Target, the bacterial cell shape protein CcmA: MDISKTKAVIGEGAHFSGTISNAKSIEINGTVEADLEAEKVSIGPEGEFRGAIKSDLVVISGHYHGEMHAHSVWATETAQIAGEVHYQSLQMDRGAALNCRVVHNWTEDTGNSVAEPEDEDAASDDAETGDEAS

Starting binder, a nanobody (both chains numbered sequentially as shown): QVQLVESGGGLVQPGGSLRLSCAASGSDDVFVIMGWYRQAPGEQRESVASMLFPFKETYADSVKGRFTISRDNAKNTVALQMNSLKPEDTAVYYCHAQDIRRGLTFHYWGQGTQVTVSS

The two are predicted to dock like this:
Amino acid sequence: MDISKTKAVIGEGAHFSGTISNAKSIEINGTVEADLEAEKVSIGPEGEFRGAIKSDLVVISGHYHGEMHAHSVWATETAQIAGEVHYQSLQMDRGAALNCRVVHNWTEDTGNSVAEPEDEDAASDDAETGDEAS
Amino acid sequence: QVQLVESGGGLVQPGGSLRLSCAASGSDDVFVIMGWYRQAPGEQRESVASMLFPFKETYADSVKGRFTISRDNAKNTVALQMNSLKPEDTAVYYCHAQDIRRGLTFHYWGQGTQVTVSS
Repeated sequence: MDISKTKAVIGEGAHFSGTISNAKSIEINGTVEADLEAEKVSIGPEGEFRGAIKSDLVVISGHYHGEMHAHSVWATETAQIAGEVHYQSLQMDRGAALNCRVVHNWTEDTGNSVAEPEDEDAASDDAETGDEAS
Repeated sequence: QVQLVESGGGLVQPGGSLRLSCAASGSDDVFVIMGWYRQAPGEQRESVASMLFPFKETYADSVKGRFTISRDNAKNTVALQMNSLKPEDTAVYYCHAQDIRRGLTFHYWGQGTQVTVSS
């Protein structure tokens, strides 16, 4: 399978306005005003994005303004974020500027089943991938 | 199942060059980080170079200016161009990848490729 067909790049200096959907990954290094749906979104240091994002992972190194719904958000040291960020996991590197509402309640994962309103901040679920193996 | 396979290692004289390549298979996804570590006999494994998804590069001080990491999206590979090689660059070089899915972090390692720099 050729996964390069599902990758998109908006280059530095480019301007795009519209809707972007059904992308596996997208790199934004130019100026975009759009509603965006992709599994992975990266906004580079020169990138500027205005609009809505729905994604599994967003890595932000540039400017974002809008309403973001992502399972994981990684704001790197150069990130500048305004608007609203809905997330389950948020990583902020030292230097990131978040002038936004942050809302921890994006929970589409019902596979955990158990009803209890529990400790969502048991952060490091670090044993998750390799634990048990059986 | 994700597998990382390194190639391009070998024996080279001081001052020479090598290009390492790492191909990822078993996943359609773009890894958040891909990079290279190395381990010399009797030493701990150390980071050499890494690339965060929007091409943010990080290098160990000992290789800056001599090594260049790059990504080939068409082939889902990462490469390390090693110039001006020195005997102290002799080590097994390992490809490393990191992915984040649904809030969990996954690390993957290759089996390593030997680089030997000697007269």

All structures and binding outcomes described here were computed, and none was measured experimentally.

## Trial 1: F55W

The replacement F55W enlarged an aromatic residue in the binder's CDR2, where Phe55 had only grazed target Glu27. What it produced in the prediction was essentially unaltered binding, so the starting design remained the parent sequence, the one from which the next variant was made. In a shifted pose, Trp55 lay against target Pro45 and Ser61 and hydrogen bonded to the latter. The larger ring apparently fitted, but its new contacts brought no net advantage.

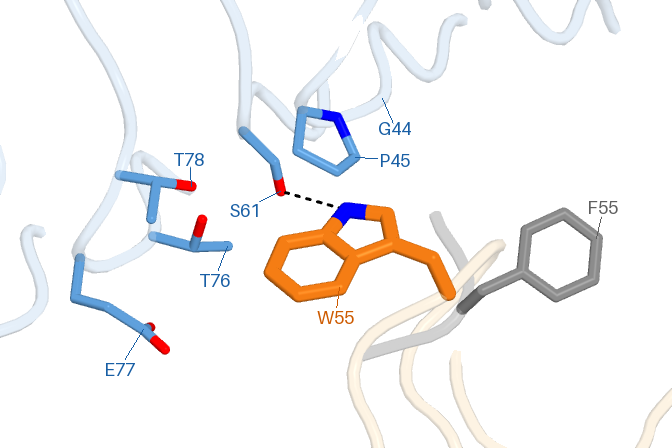
F55W near target Pro45, Ser61 and Glu77, with the old binder laid onto the new pose, the old side chain in gray, the new one in orange and target residues in blue. Each close-up shows one of several predicted models, with close polar atoms joined by dashes; the description keeps to bonds found in a majority of the models.

## Trial 2: D29S and F53L

D29S in CDR1 was combined with F53L in CDR2. Binder Asp29 had formed a salt bridge with target Lys24 while lying near target Glu39, and Phe53 had rested on target Glu27 and Ser42. When both replacements were introduced, predicted binding improved, and the variant became the parent sequence.

The binder repositioned, with Ser29 hydrogen bonding to target Lys40, Leu53 meeting target Val59 and Phe55 settling against target Ser42. Relief of the repulsion between two carboxylates may have outweighed the lost salt bridge, although the effects of the two replacements could not be separated.

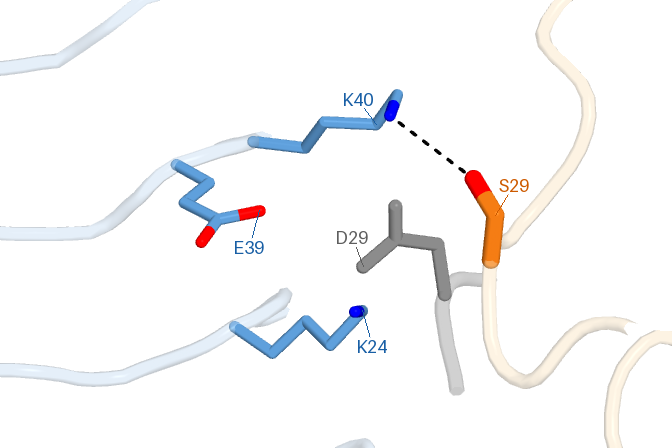
D29S beside target Lys24, Glu39 and Lys40.

## Trial 3: P54S

P54S replaced a CDR2 proline that had made marginal contact with target Glu27. The predicted binding outlook was positive, and Ser54 was carried into the parent sequence.

The serine was also only lightly in contact with Glu27, but the pose changed: binder Asp28 gained a salt bridge with target Lys24, and binder Phe55 came to rest on target Glu27. Because proline restricts the backbone, the benefit plausibly arose from a loop that was freer to seat the binder.

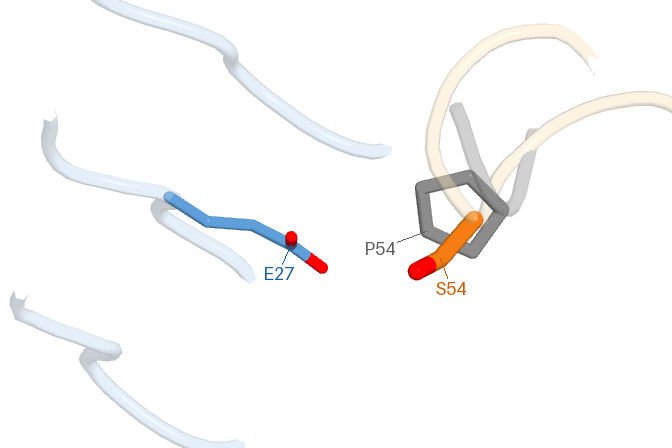
P54S next to target Glu27.

## Trial 4: L53P and R102K

L53P in CDR2 was paired with R102K in CDR3. Binder Leu53 had lain against target Val59, and Arg102 had made a backbone hydrogen bond to target Asp56. What the pair produced was much weaker predicted binding, and the parent sequence was kept.

The complex could not be modelled reliably, so no new contacts could be assigned. Proline may have distorted CDR2 while removing a hydrophobic contact, but a cost from the lysine could not be excluded, even though it preserved the charge.

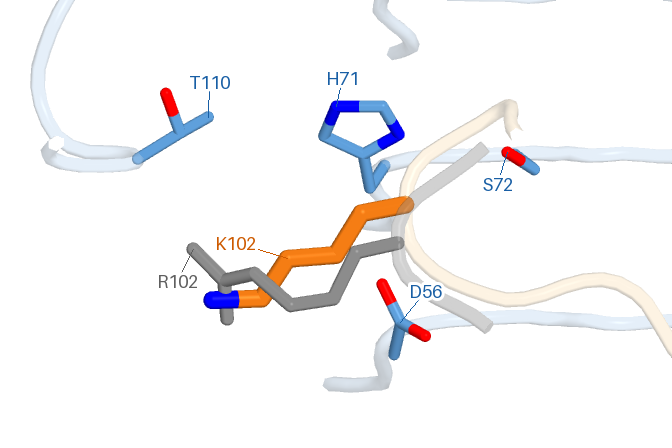
R102K with target Asp56, His71 and Ser72.

## Trial 5: L53F and Q98F

L53F restored the original CDR2 phenylalanine, and Q98F placed another in CDR3. Binder Leu53 had contacted target Val59, whereas Gln98 had no persistent partner on the target. With both introduced, binding was predicted to improve, and this variant became the parent sequence.

Phe53 now spanned target Lys40, Ser42 and Val59. In the adjusted pose, binder Val30 gained contact with target Ser25 and a backbone hydrogen bond to target Lys40, and binder Ser54 hydrogen bonded to target Glu27, while binder Ile100 lost its packing against target Trp74. The broader ring at position 53 may have covered the target's strands more fully. Phe98 made no lasting contact but could have contributed by shaping CDR3.

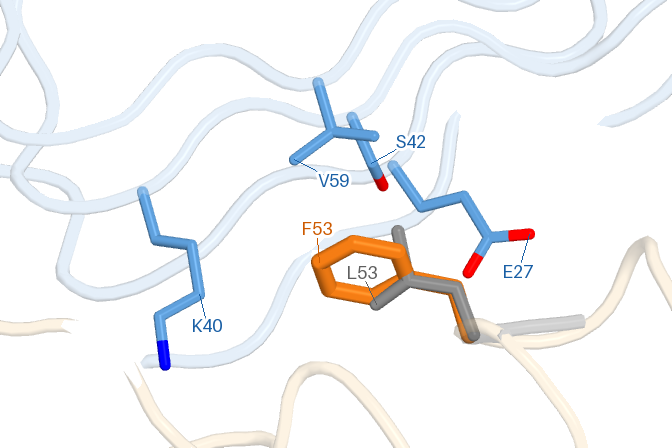
L53F among target Glu27, Lys40, Ser42 and Val59, with the old binder laid onto the new pose.

## Trial 6: E57A and R101I

E57A in CDR2 and R101I in CDR3 each removed a charge from the binder. Glu57 had not steadily engaged the target, and Arg101 had only brushed target Asp56. The computed binding outlook was neutral, and neither replacement was retained. Although the pose moved, Ala57 remained unengaged and Ile101 still only brushed Asp56, suggesting that both positions were peripheral.

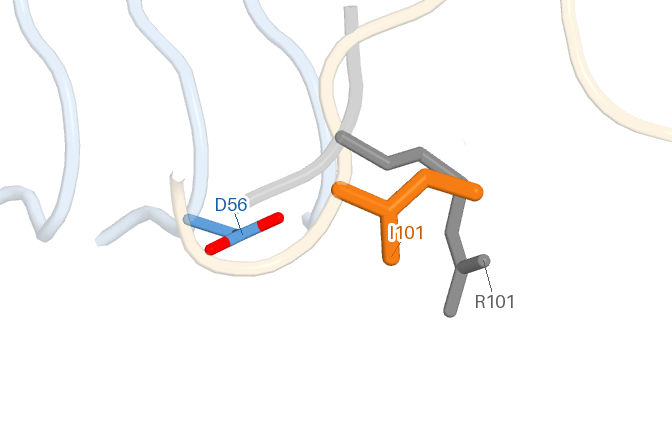
R101I near target Asp56.

## Trial 7: E57A and L104R

E57A, at the binder's unengaged Glu57, was next combined with L104R in CDR3, where Leu104 had leaned on target Glu116. What these replacements yielded was about the same predicted binding, and the parent sequence stood.

Ala57 again found no partner, and Arg104 merely skimmed target Ser113 and Asp119. A positive charge might seem suited to this acidic stretch, but the arginine formed no salt bridge, perhaps because it remained largely solvated.

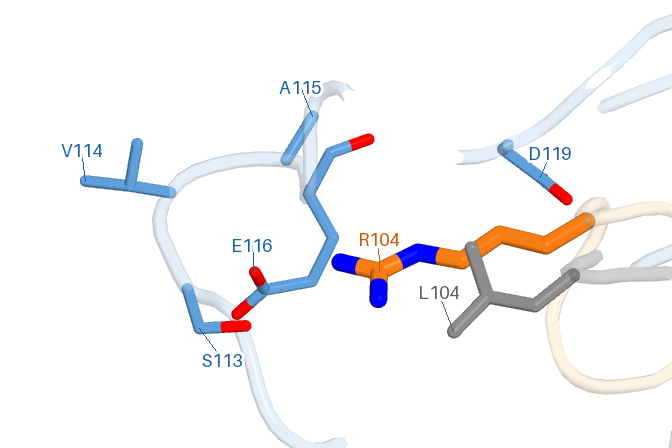
L104R alongside target Ser113, Glu116 and Asp119.

## Trial 8: E57A

E57A was tested alone, removing a CDR2 carboxylate that had no consistent target contact. When it was introduced, modelled binding stayed about the same, and the parent sequence was unchanged. Ala57 likewise made no stable contact. This result made it less likely that opposing effects had cancelled in trials 6 and 7.

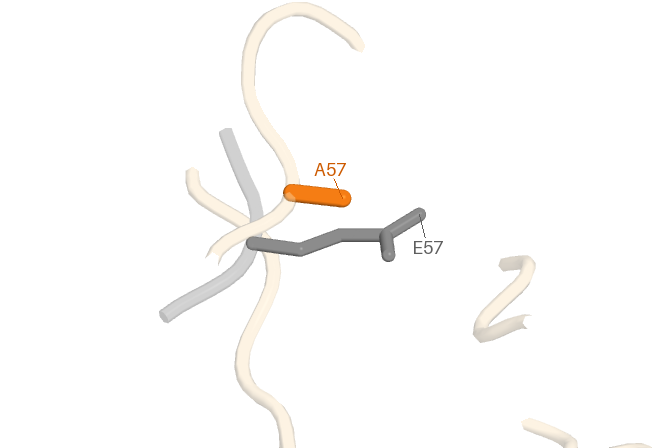
E57A, with no target residue close enough to be drawn.

## Trial 9: F53S and L104R

F53S in CDR2 accompanied L104R in CDR3. Binder Phe53 had covered target Lys40, Ser42 and Val59, and Leu104 had contacted target Glu116. The predicted binding outlook was strongly negative, and the variant was discarded.

Ser53 hydrogen bonded to target Ser42, while Arg104 lay along target Glu116 and Pro117 and hydrogen bonded to their backbone. Binder Lys56 gained a salt bridge with target Asp93, but binder Phe55 lost its hold on target Glu27. As L104R had been tolerated in trial 7, removal of the Phe53 ring was the likelier cause, with the new polar contacts apparently unable to replace its buried nonpolar surface.

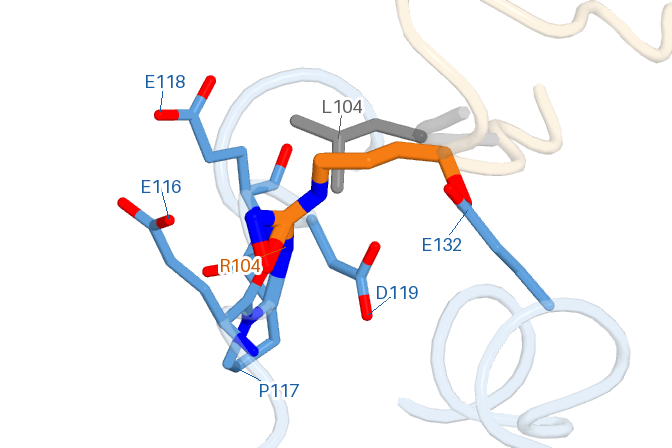
L104R with target Glu116, Pro117 and Asp119.

## Trial 10: R101I

R101I was examined alone in CDR3, where binder Arg101 had made glancing contact with target Asp56. What it produced was practically unaltered predicted binding, so the parent sequence kept its arginine. Ile101 touched Asp56 just as lightly. In agreement with trial 6, the positive charge at this position appeared dispensable.

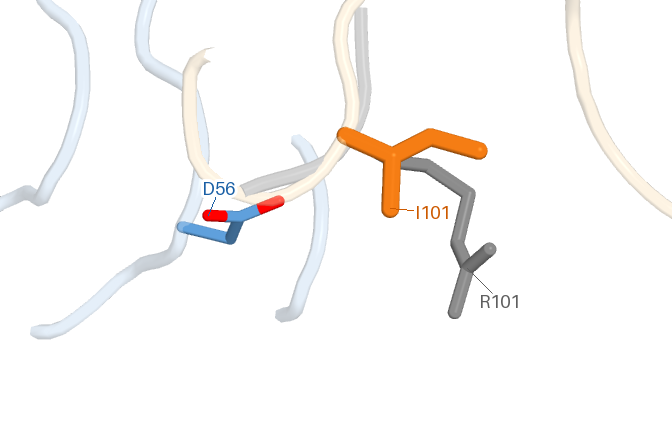
R101I beside target Asp56.

## Trial 11: S54Y and R102Y

S54Y and R102Y put tyrosines into CDR2 and CDR3. Binder Ser54 had hydrogen bonded to target Glu27, and Arg102 had made its backbone hydrogen bond to target Asp56. Once both were introduced, binding was predicted to weaken, and the parent sequence was retained.

Tyr54 rested on Glu27 without the hydrogen bond, whereas Tyr102 kept the backbone bond and also pressed against Asp56. Binder Gly103 gained a backbone hydrogen bond to target Ser72, and binder Val30 lost its contact with target Ser25. Loss of the serine's bond, or of a positive charge near an aspartate, could have accounted for the decline.

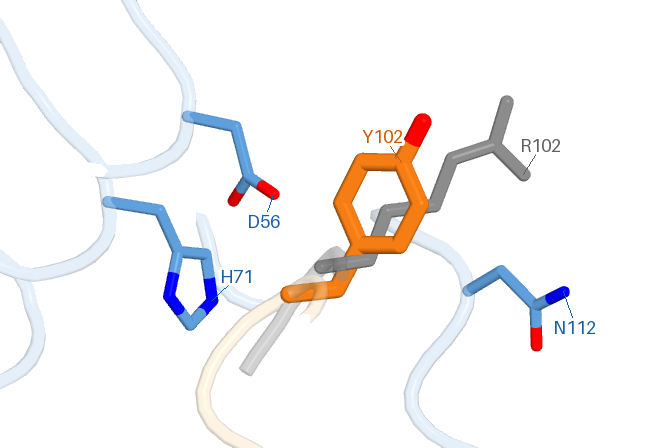
R102Y near target Asp56, His71 and Asn112.

## Trial 12: I33N and R102Q

I33N in CDR1 was combined with R102Q in CDR3. Binder Ile33 had lightly touched target Trp74 and Gly130, and Arg102 had been joined to target Asp56 by a backbone hydrogen bond. The computed binding outlook was markedly negative, and neither replacement was kept.

Asn33 had no persistent target contact, Gln102 preserved the backbone bond, and binder Phe106 gained contact with target Pro117. These modest changes did not explain so large a decline. Ile33 may have supported the binder's own loops, or the charge of Arg102 may have mattered against this acidic target.

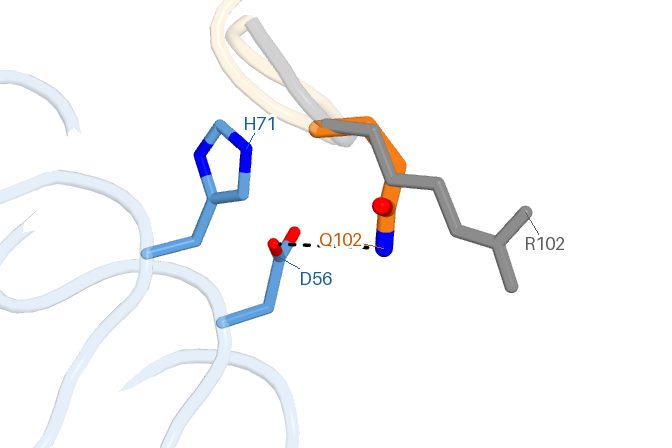
R102Q beside target Asp56 and His71.

## Trial 13: D28I and V30Y

D28I and V30Y both altered CDR1. Binder Asp28 had contacted target Ile3 and formed a salt bridge with target Lys24. Binder Val30 had sat against target Lys7 and Ser25, with a backbone hydrogen bond to target Lys40. What the replacements produced was far weaker modelled binding, and the parent sequence stood.

Ile28 scarcely reached Lys24. Tyr30 lay against target Thr6, Lys7 and Ser25 and hydrogen bonded to the Lys7 backbone, but the bond to Lys40 was gone. Binder Val32, Phe53 and Phe55 also lost contact with target Trp74, Lys40 and Ile43, respectively. The missing salt bridge, the bulkier ring or both probably disturbed the seating of CDR1 and CDR2 together.

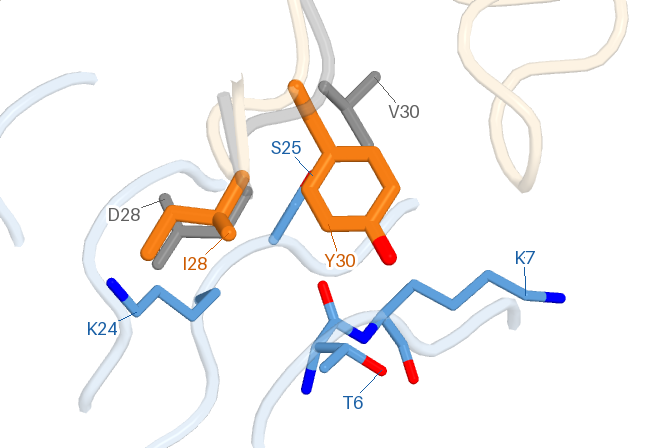
V30Y and D28I among target Thr6, Lys7, Lys24 and Ser25, with the old binder laid onto the new pose.

## Trial 14: S54G and F98E

S54G in CDR2 was paired with F98E in CDR3. Binder Ser54 had hydrogen bonded to target Glu27, while Phe98 had lacked a steady target partner. With these introduced, predicted binding weakened, and the variant was set aside.

Gly54 only grazed Glu27. Packing against target Trp74 passed from binder Val32 to Ile33, and a backbone hydrogen bond to target Lys7 passed from binder Asn73 to Asp28. The lost hydroxyl, a more flexible CDR2 or added negative charge on a binder facing an acidic target could each have contributed.

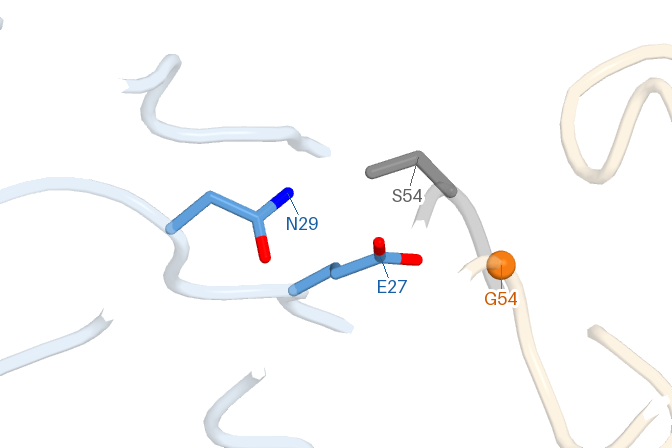
S54G near target Glu27 and Asn29.

## Trial 15: F98Y and T105E

F98Y and T105E changed the binder's CDR3 at Phe98 and Thr105, neither of which had consistently touched the target. The predicted binding outlook was strongly negative, and the parent sequence was kept.

No dependable arrangement of the complex emerged, so contacts offered no explanation. Glu105 might have been repelled by the target's acidic C-terminal region, or the added hydroxyl of Tyr98 might have disturbed CDR3.

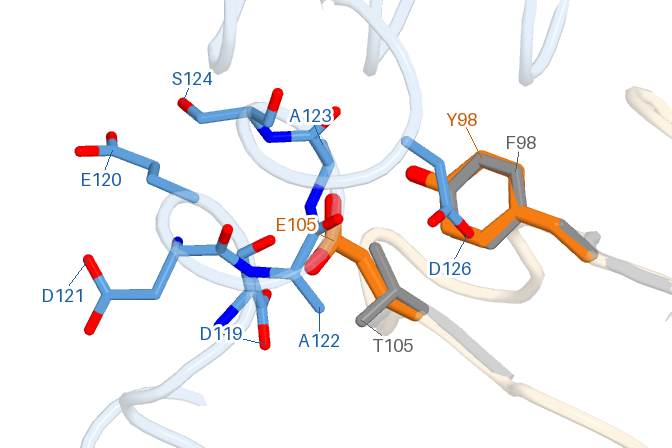
T105E and F98Y near target Asp119, Glu120, Asp121 and Asp126, with the variant laid onto the earlier design's pose.

## Trial 16: L52V and K56Y

L52V and K56Y both lay in CDR2. Binder Leu52 had rested on target Trp74, and Lys56 had formed salt bridges with target Glu77 and Asp131 while lying against the latter. What this pair yielded was much weaker predicted binding, and it was not carried forward.

Val52 still reached Trp74, whereas Tyr56 lay against Glu77 with both salt bridges gone. Loss of that charge pairing was the more evident explanation, although the shorter valine may also have fitted less well.

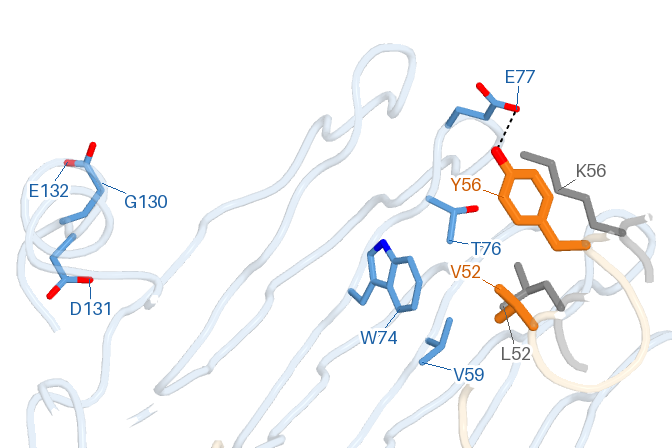
K56Y and L52V with target Val59, Trp74, Glu77 and Asp131.

## Trial 17: F53M and L104R

F53M in CDR2 was combined with L104R in CDR3. Binder Phe53 had spanned target Lys40, Ser42 and Val59, and Leu104 had leaned on target Glu116. When both were introduced, binding was predicted to stay about the same, leaving the parent sequence in place.

Met53 retained contact with Ser42 and Val59, Arg104 skimmed target Pro117, and binder Phe55 no longer rested on target Glu27. This variant differed from that of trial 9 only at position 53, so methionine served far better there than serine, probably by preserving much of the ring's nonpolar coverage.

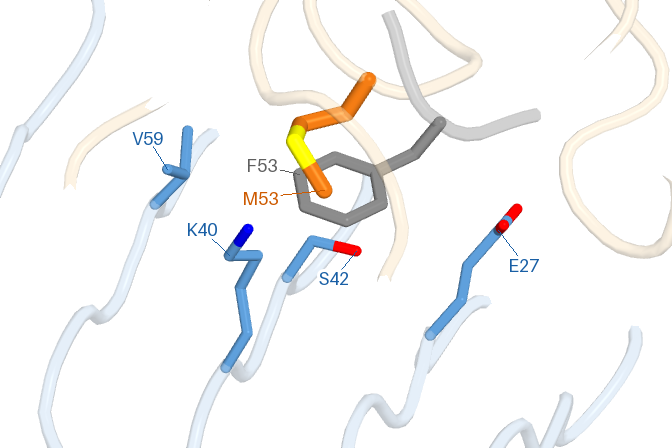
F53M among target Glu27, Lys40, Ser42 and Val59.

## Final design and target preferences

The best design overall was that of trial 5, which was predicted to bind far better than the starting nanobody and had a confidently modelled interface. It carried D29S, P54S and Q98F, position 53 having returned to phenylalanine.

Final sequence: QVQLVESGGGLVQPGGSLRLSCAASGSDSVFVIMGWYRQAPGEQRESVASMLFSFKETYADSVKGRFTISRDNAKNTVALQMNSLKPEDTAVYYCHAFDIRRGLTFHYWGQGTQVTVSS

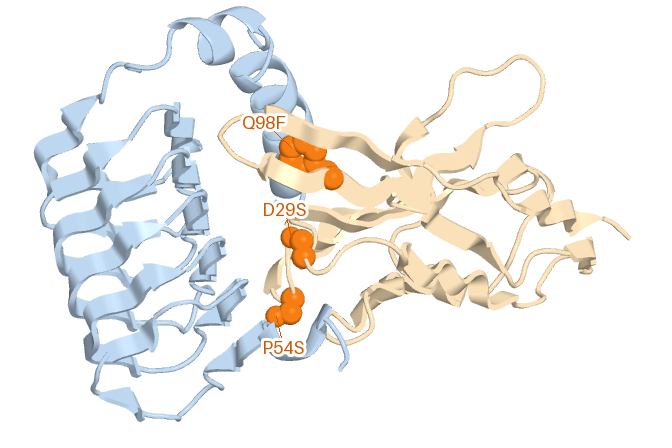
The whole final complex, with the target in pale blue, the binder in pale orange and the side chains that differ from the start as orange spheres.

The predictions favored a binder that covered the target's strands with nonpolar side chains and matched the surrounding charges. In CDR2, this meant a sizeable hydrophobic residue at position 53 (phenylalanine, methionine or leucine) against target Val59, and a small hydrogen bond donor at position 54 facing target Glu27. P54S was the only improvement traced to a single replacement. The favored loop also had a leucine at position 52 on target Trp74, an aromatic ring at position 55 near target Pro45 and Ser61, and a positive charge at position 56 for target Glu77 and Asp131.

In CDR1, the favored arrangement was an acid at position 28 for target Lys24, a small neutral polar residue at position 29 for target Lys40, and compact hydrophobic residues at positions 30 and 32. In CDR3, binder Asp99 paired with target Lys40 and Ile100 rested on target Leu57, though neither was varied, while Arg102 and Gly103 made backbone hydrogen bonds to target Asp56 and His71. Binder positions 57, 101 and 104 tolerated the replacements tried, without gain.

Every predicted loss came from paired replacements, so individual cautions remained inferences. Within that limit, the predictions favored keeping binder Asp28, Ile33, Leu52, Lys56, Phe98 and Arg102, and avoiding serine or proline at position 53, glycine or tyrosine at position 54, a bulky ring at position 30, and new negative charge at positions 98 and 105.